Scientist: This site on SdhE, an FAD assembly factor from Gammaproteobacteria, mixes charged side chains with exposed leucines and a tryptophan. How does an antibody cover the greasy parts while giving the polar groups partners to replace water?

The target sequence is: MSNTPANDGRLRWLLRRGMKELDVLMERYYASRFAQAPVEEKAAFLRLVTLAEDPDIWAWVMGHEAVPAEYEALIEQLRIHR

The starting antibody Fv is: VH: EVQLQESGAELMKPGASVKISCKATGYTSKRKIWEWIKQRPGHSLEWIGEILSDKDEKYYNEKVKGKVTFTADASSNTAYMQLSSLTSEDSAVYYCARYSSGNIYWGQGTTLTVSS VL: DIELTQSPATLSVTPGDSVSLSCRASQSLLGQLHWYQQKSHESPRLLIKYTTESSSGIPSRFSGSGSGTDFTLSINSVETEDFGVYFCQQQIDLPFTFGGGTKLDIK

In silico complex, binder last:
Amino acid sequence: MSNTPANDGRLRWLLRRGMKELDVLMERYYASRFAQAPVEEKAAFLRLVTLAEDPDIWAWVMGHEAVPAEYEALIEQLRIHR
Amino acid sequence: EVQLQESGAELMKPGASVKISCKATGYTSKRKIWEWIKQRPGHSLEWIGEILSDKDEKYYNEKVKGKVTFTADASSNTAYMQLSSLTSEDSAVYYCARYSSGNIYWGQGTTLTVSS
Amino acid sequence: DIELTQSPATLSVTPGDSVSLSCRASQSLLGQLHWYQQKSHESPRLLIKYTTESSSGIPSRFSGSGSGTDFTLSINSVETEDFGVYFCQQQIDLPFTFGGGTKLDIK
């Protein structure tokens, strides 16, 4: 767990994507799952919020596009927590 | 094509201030994260800080507290780093970097020389 | 601050050799570790992001591995264009930090 308030605040700013449905999805996952997630899933989430573009994330969650291997487990969890 | 173009080399005297720019072209990401990195000759890279210009949030390395100020201009897609009270320890190459579409892109670097 | 310790400081090899470069962190990184190559008078070039993923256009001879606090960049069959300095960088906690670098020299 991070003990740095600036890191938590920074991460929370990165979760605000400006798309209502995606913002809710990200916040729910972070609030209810992230702390308990396996290391690999936590890593994928931190990567996703920094590097992935919103249209791609949404297409993966909705099943409109194939999910990259590095995000498969994470996207399944995002679908569950929507 | 994503490109980051930094301003040209600067030769400055101690005590002066300088403003280095980083202009982004070819970006489509809604996230506007600008990283700034310093590299002194023969040394490793040192993170200076970042501005999240879409959120107007700034994070500075504690080691540069009071030395560095970040700003950005959305209309020109340009970020700025101002260094004040220059000393010879500020002589370095300064890079900007950004995240887009699964990648991290770097500027070409701005060489700053502070000569007493 | 998270300290990244790279070893060895310098590695002298003949083209065709395979090598491993080490980066150790003072605390767990949750895989938020990147590898850069820097040649003289150039900006850093991203090789491997998030421990294992090749950046676009990076030759397959470069690969990354590791977890927790121990990370490795591997170069299979070093080529002459690979000589330069390699840095690791963590992105888990502010301030982000870089290792001291490993210089890859021709023997």

Colleague: All structures and outcomes here are computed, so any statement about binding is a prediction from a modeled interface. Numbering runs sequentially along each chain. Each variant is compared with the working design, the best so far.

Scientist: Would heavy-chain E57Y, in CDR-H2, make a stronger or a weaker candidate?

Colleague: Neither; it is predicted to be equivalent. The glutamate hydrogen-bonds to and rests against target W13. Tyrosine loses the bond but lies against both W13 and target R10, while heavy-chain Y59 loses its R10 contact. The trade seems even, and E57 stays.

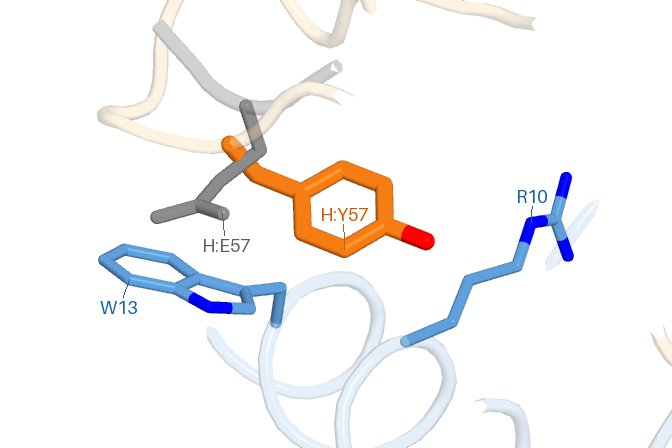
Heavy-chain E57Y beside target R10 and W13, with the old side chain gray, the new one orange and target residues blue. Only one of the repeated predictions is pictured each time, with dashes for its possible hydrogen bonds; the text goes by what most predictions agree on, which may be fewer bonds.

Scientist: What does light-chain D93M, in CDR-L3, do to binding?

Colleague: Predicted binding is essentially unaltered. Aspartate hydrogen-bonds to target N7, whereas methionine makes only packing contacts, with target S2 and N7. These may offset the lost bond. D93 stays.

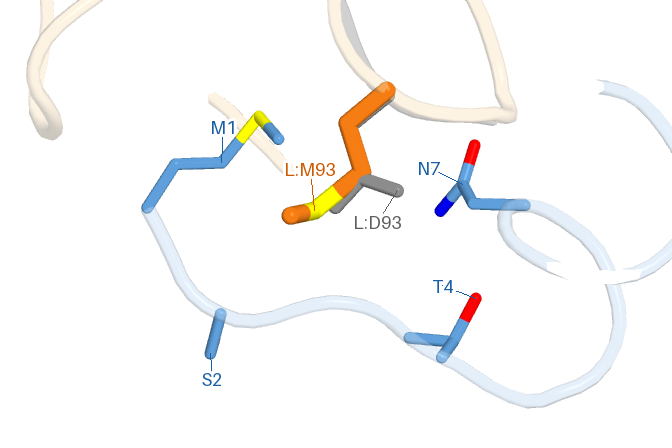
Light-chain D93M with target M1, S2, T4 and N7.

Scientist: Where does heavy-chain K30T, in CDR-H1, fall: stronger binder, weaker binder or no change?

Colleague: Stronger binder, by prediction. Lysine only grazes the target around R17 and E53. Threonine hydrogen-bonds to target E53 through both backbone and side chain, and to the backbone of target D54. Heavy-chain R31 gives up its salt bridge to target E53, but a short hydroxyl side chain seems to suit this acidic loop. K30T enters the working design.

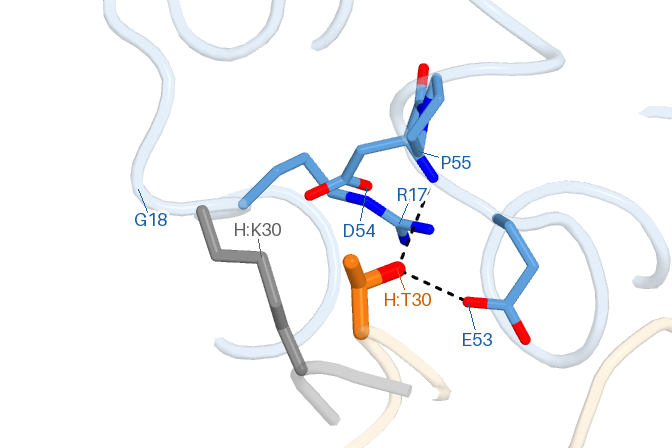
Heavy-chain K30T with target R17, G18, E53, D54 and P55.

Scientist: Would heavy-chain L52N, in CDR-H2, outcompete the working design?

Colleague: No, it is predicted to lose by a wide margin. Leucine lies against target L14, while asparagine contacts target W13 instead. Heavy-chain I33 also leaves L14, and heavy-chain T30 loses its bond to target D54. A polar amide probably makes a poor cover for this hydrophobic patch, so L52 stays.

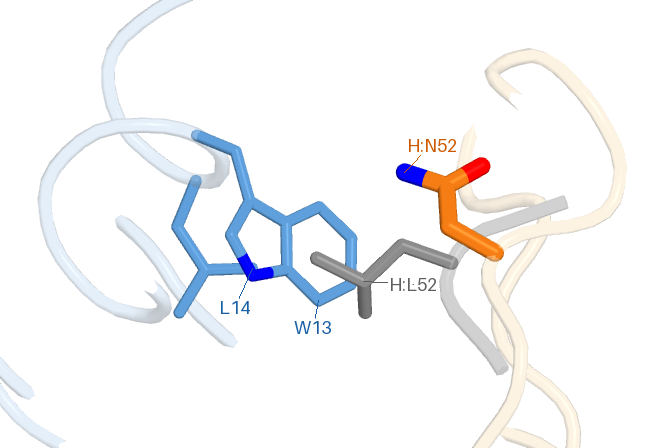
Heavy-chain L52N with target W13 and L14.

Scientist: Is light-chain F96L, in CDR-L3, a stronger or a weaker candidate?

Colleague: It looks equivalent in the model. The phenylalanine ring meets target R10, but leucine makes no lasting contact, and heavy-chain E35 loses its salt bridge to R10. A backbone bond gained between heavy-chain G102 and target L51 may compensate. F96 is kept.

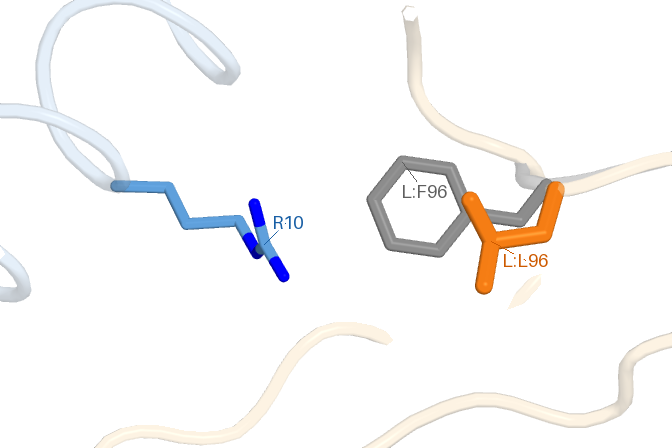
Light-chain F96L with target R10.

Scientist: Summarise the effect of light-chain L94V, in the same loop.

Colleague: Little change in predicted binding. Leucine touches target A6, N7 and R10, and its backbone hydrogen-bonds to N7. The shorter valine only brushes N7 and R10. The contacts don't explain why that costs so little. L94 remains.

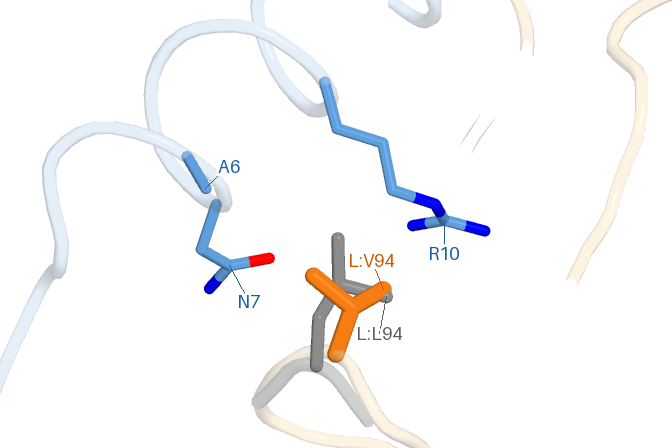
Light-chain L94V with target A6, N7 and R10.

Scientist: How would you classify heavy-chain S29K together with light-chain S28A/Y50S/E53V?

Colleague: As a much weaker binder, by prediction. In CDR-L2, Y50S gains a hydrogen bond to target R47 but uncovers target L51, and E53V trades a salt bridge to R47 for contact with target E70. Heavy-chain S29K loses a hydrogen bond to target E53, as does neighbouring T30. Light-chain position 28 has no persistent contact either way. The blame can't be assigned to one mutation, and none is kept.

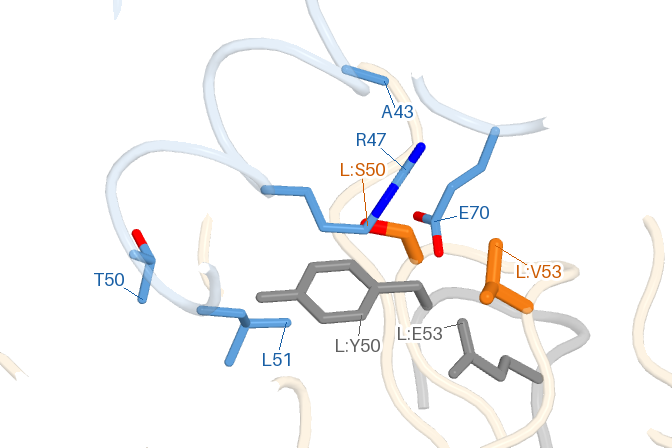
Light-chain Y50S/E53V with target A43, R47, T50, L51 and E70.

Scientist: Would heavy-chain E57L/Y59V/G102V with light-chain D93N beat the working design?

Colleague: No, it would be expected to lose. Heavy-chain Y59 lies along target R10 and hydrogen-bonds to its backbone, and valine does neither. Heavy-chain L57 still meets target W13, while V102 loses glycine's faint contact with target L51. Light-chain N93 keeps a bond to target N7 but not S2. Weaker support around R10 may contribute, though no mutation is isolated. All are dropped.

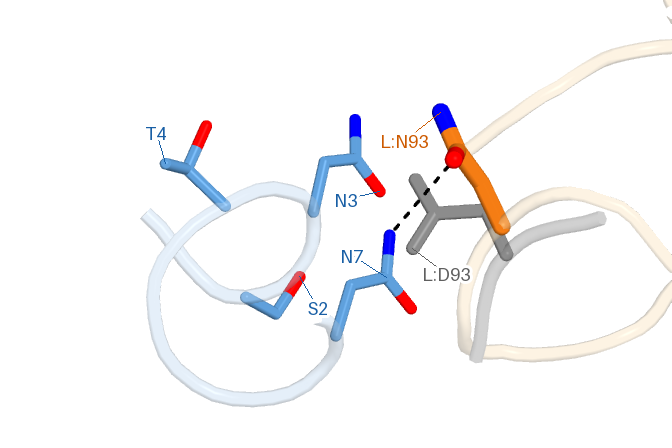
Light-chain D93N with target S2, N3, T4 and N7.

Scientist: Stronger or weaker with light-chain L30I, in CDR-L1?

Colleague: Neither, the prediction suggests. Leucine contacts target M1 and V39, and isoleucine contacts V39 and A43. Either shape seems to serve this nonpolar surface, and L30 stays.

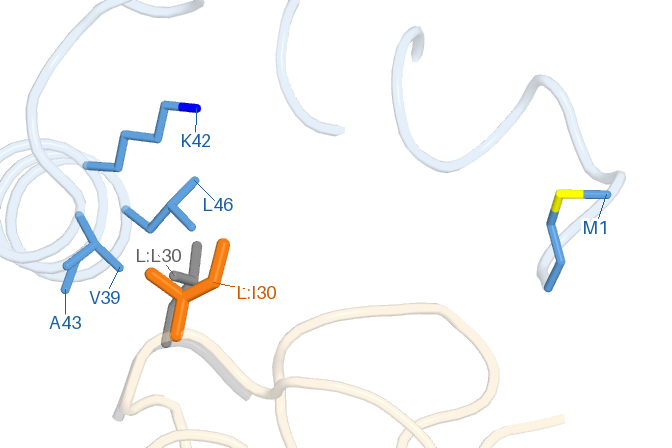
Light-chain L30I with target M1, V39, K42, A43 and L46.

Scientist: What is the consequence of light-chain I92L, in CDR-L3?

Colleague: Modeled binding is about the same. Isoleucine skims target N7 and L46, and leucine skims P5 and L46. With so little contact, the branching probably matters little. I92 is retained.

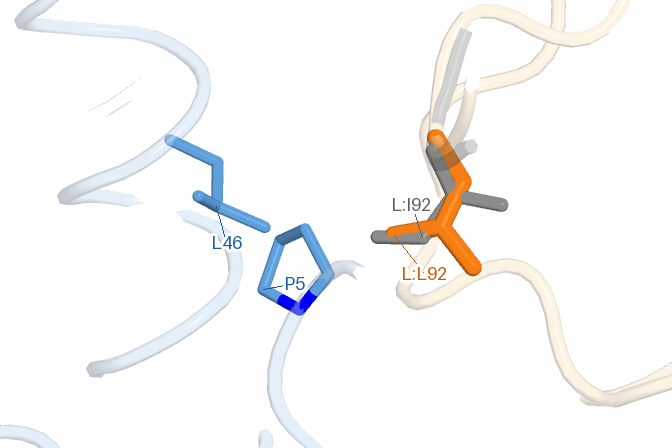
Light-chain I92L with target P5 and L46.

Scientist: Is heavy-chain Y59K alone a stronger binder, a weaker one or no change?

Colleague: A weaker binder, as computed. Lysine still touches target R10 but lacks tyrosine's hydrogen bond to its backbone, and light-chain D93 loses its bond to target N7. Other variants shed that R10 bond without penalty, so losing the ring and placing a positive charge beside arginine are likelier causes. Y59 stays.

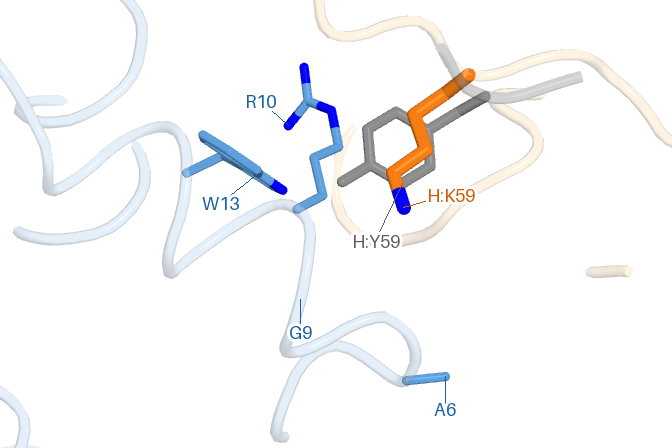
Heavy-chain Y59K with target A6, G9, R10 and W13.

Scientist: Could heavy-chain Y99F, in CDR-H3, outcompete the working design?

Colleague: No, it is predicted to fall behind. Both rings sit against target T50 and L51, though heavy-chain R31 loses its bond to the T50 backbone. The hydroxyl may help organise its surroundings, but the contacts show no direct role for it. Y99 stays.

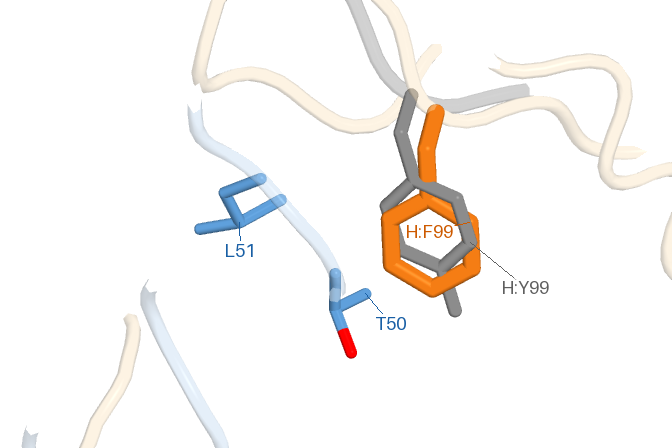
Heavy-chain Y99F with target T50 and L51.

Scientist: Does light-chain E53D make a stronger or a weaker candidate?

Colleague: Neither; the two are predicted to be about level. Aspartate keeps the salt bridge to target R47 and adds packing there, while remaining near the like charge of target E70. Either acid seems adequate, and the working design keeps glutamate.

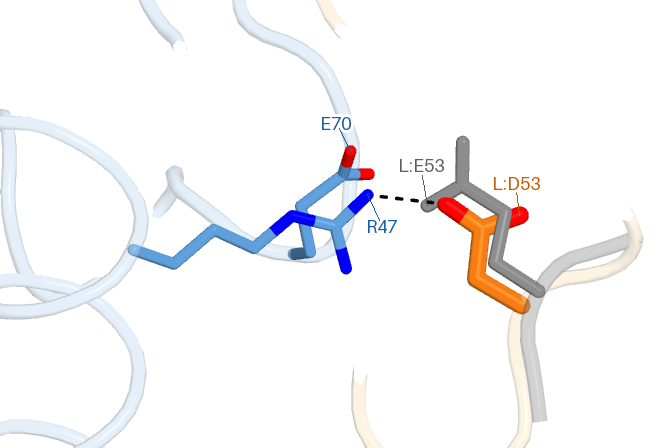
Light-chain E53D with target R47 and E70.

Scientist: How does light-chain L94F affect binding?

Colleague: Predicted binding is greatly reduced. Phenylalanine still meets target N7 and R10 but loses the A6 contact and the backbone bond to N7. Valine loses those too without harm, so bulk is the likelier problem. The ring may shift the whole fit, since distant heavy-chain T30 loses bonds to target E53 and D54. L94 stays.

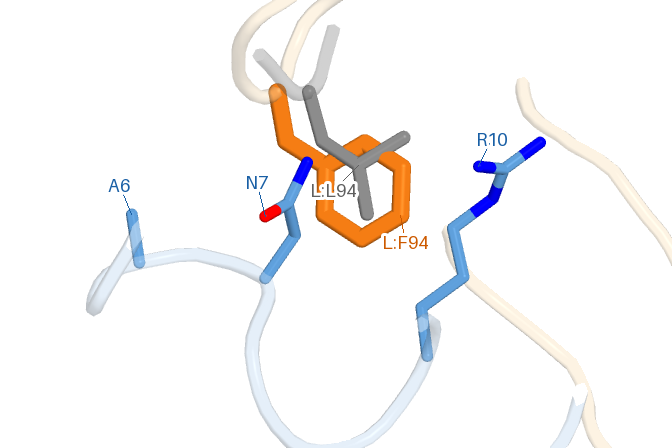
Light-chain L94F with target A6, N7 and R10.

Scientist: Which bin for heavy-chain S100G, in CDR-H3: stronger, weaker or no change?

Colleague: Stronger, according to the model. Serine and glycine both make only glancing contact, but heavy-chain S101 gains hydrogen bonds to the target's L51 backbone and E53, and heavy-chain I33 reaches target T50. Glycine may let the loop settle closer, outweighing bonds lost to target R10 and T50. S100G joins the working design.

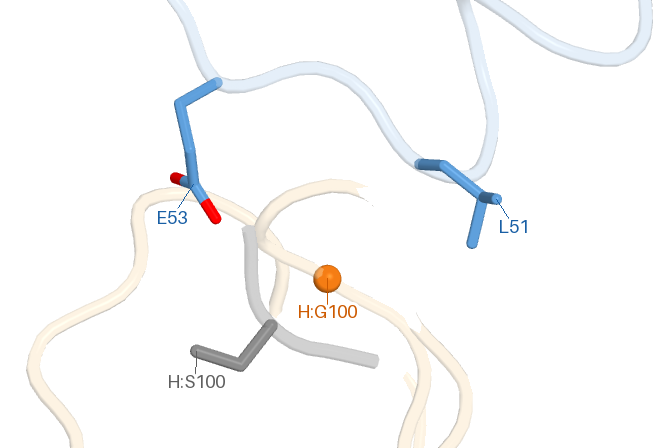
Heavy-chain S100G with target L51 and E53.

Scientist: Would heavy-chain S29G/K32G/K55F with light-chain E53D outcompete the working design?

Colleague: Yes, the prediction is that it would. Heavy-chain F55 keeps lysine's contacts with target W13 and R16, losing a bond to the R16 backbone but removing a positive charge beside arginine. Heavy-chain G29 loses serine's bond to target E53, which heavy-chain Y27 and the R31 backbone now engage, while T30 leaves target D54. Heavy-chain position 32 stays clear of the target, and light-chain D53 holds the salt bridge to target R47. The glycines may let CDR-H1 rearrange. E53D alone looks neutral, but credit can't be divided among the rest. All are carried forward.

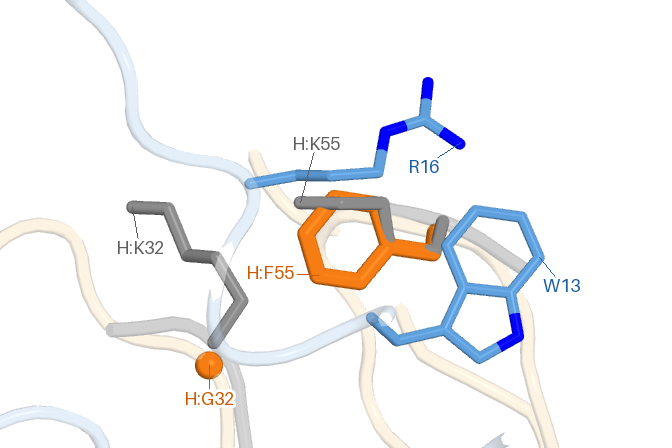
Heavy-chain K32G/K55F with target W13 and R16.

Scientist: Which design comes out best overall?

Colleague: That one, carrying heavy-chain S29G/K30T/K32G/K55F/S100G and light-chain E53D. It is predicted to bind far better than the start, with a confidently modeled interface.

Its sequence is: VH: EVQLQESGAELMKPGASVKISCKATGYTGTRGIWEWIKQRPGHSLEWIGEILSDFDEKYYNEKVKGKVTFTADASSNTAYMQLSSLTSEDSAVYYCARYGSGNIYWGQGTTLTVSS VL: DIELTQSPATLSVTPGDSVSLSCRASQSLLGQLHWYQQKSHESPRLLIKYTTDSSSGIPSRFSGSGSGTDFTLSINSVETEDFGVYFCQQQIDLPFTFGGGTKLDIK

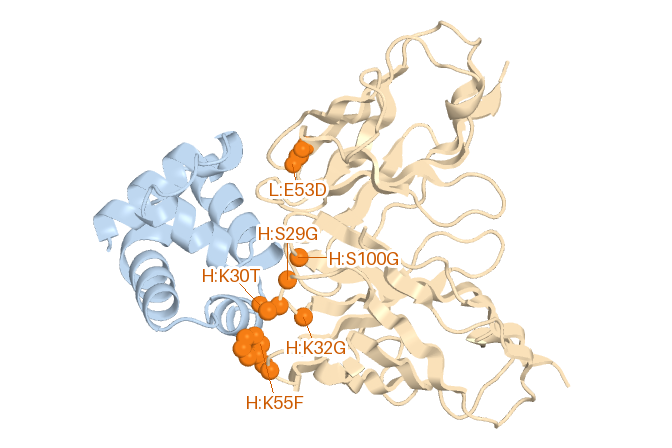
The final complex, with the target pale blue, the binder pale orange and side chains that differ from the start as orange spheres.

Scientist: So what does this target want from a binder?

Colleague: The predictions favor hydrogen-bond donors around target E53, supplied by heavy-chain Y27, T30, R31 and S101, with glycine at heavy-chain 100 beside them. They favor hydrophobic cover for target L14 from heavy-chain I33 and L52, and tyrosines at heavy-chain 99 and light-chain 50 against target L51. Target R10 is met by heavy-chain E50 and Y59, W13 and R16 by heavy-chain F55, and R47 by either acid at light-chain 53. Several of these residues are never varied alone, so their importance is inferred from contacts.

Light-chain 30, 92, 93 and 96 and heavy-chain 57 tolerate the single substitutions tried, and light-chain 94 suits leucine or valine. The predictions argue against a bulky ring there, a polar amide at heavy-chain 52, lysine at heavy-chain 59, and removing the hydroxyl from heavy-chain Y99.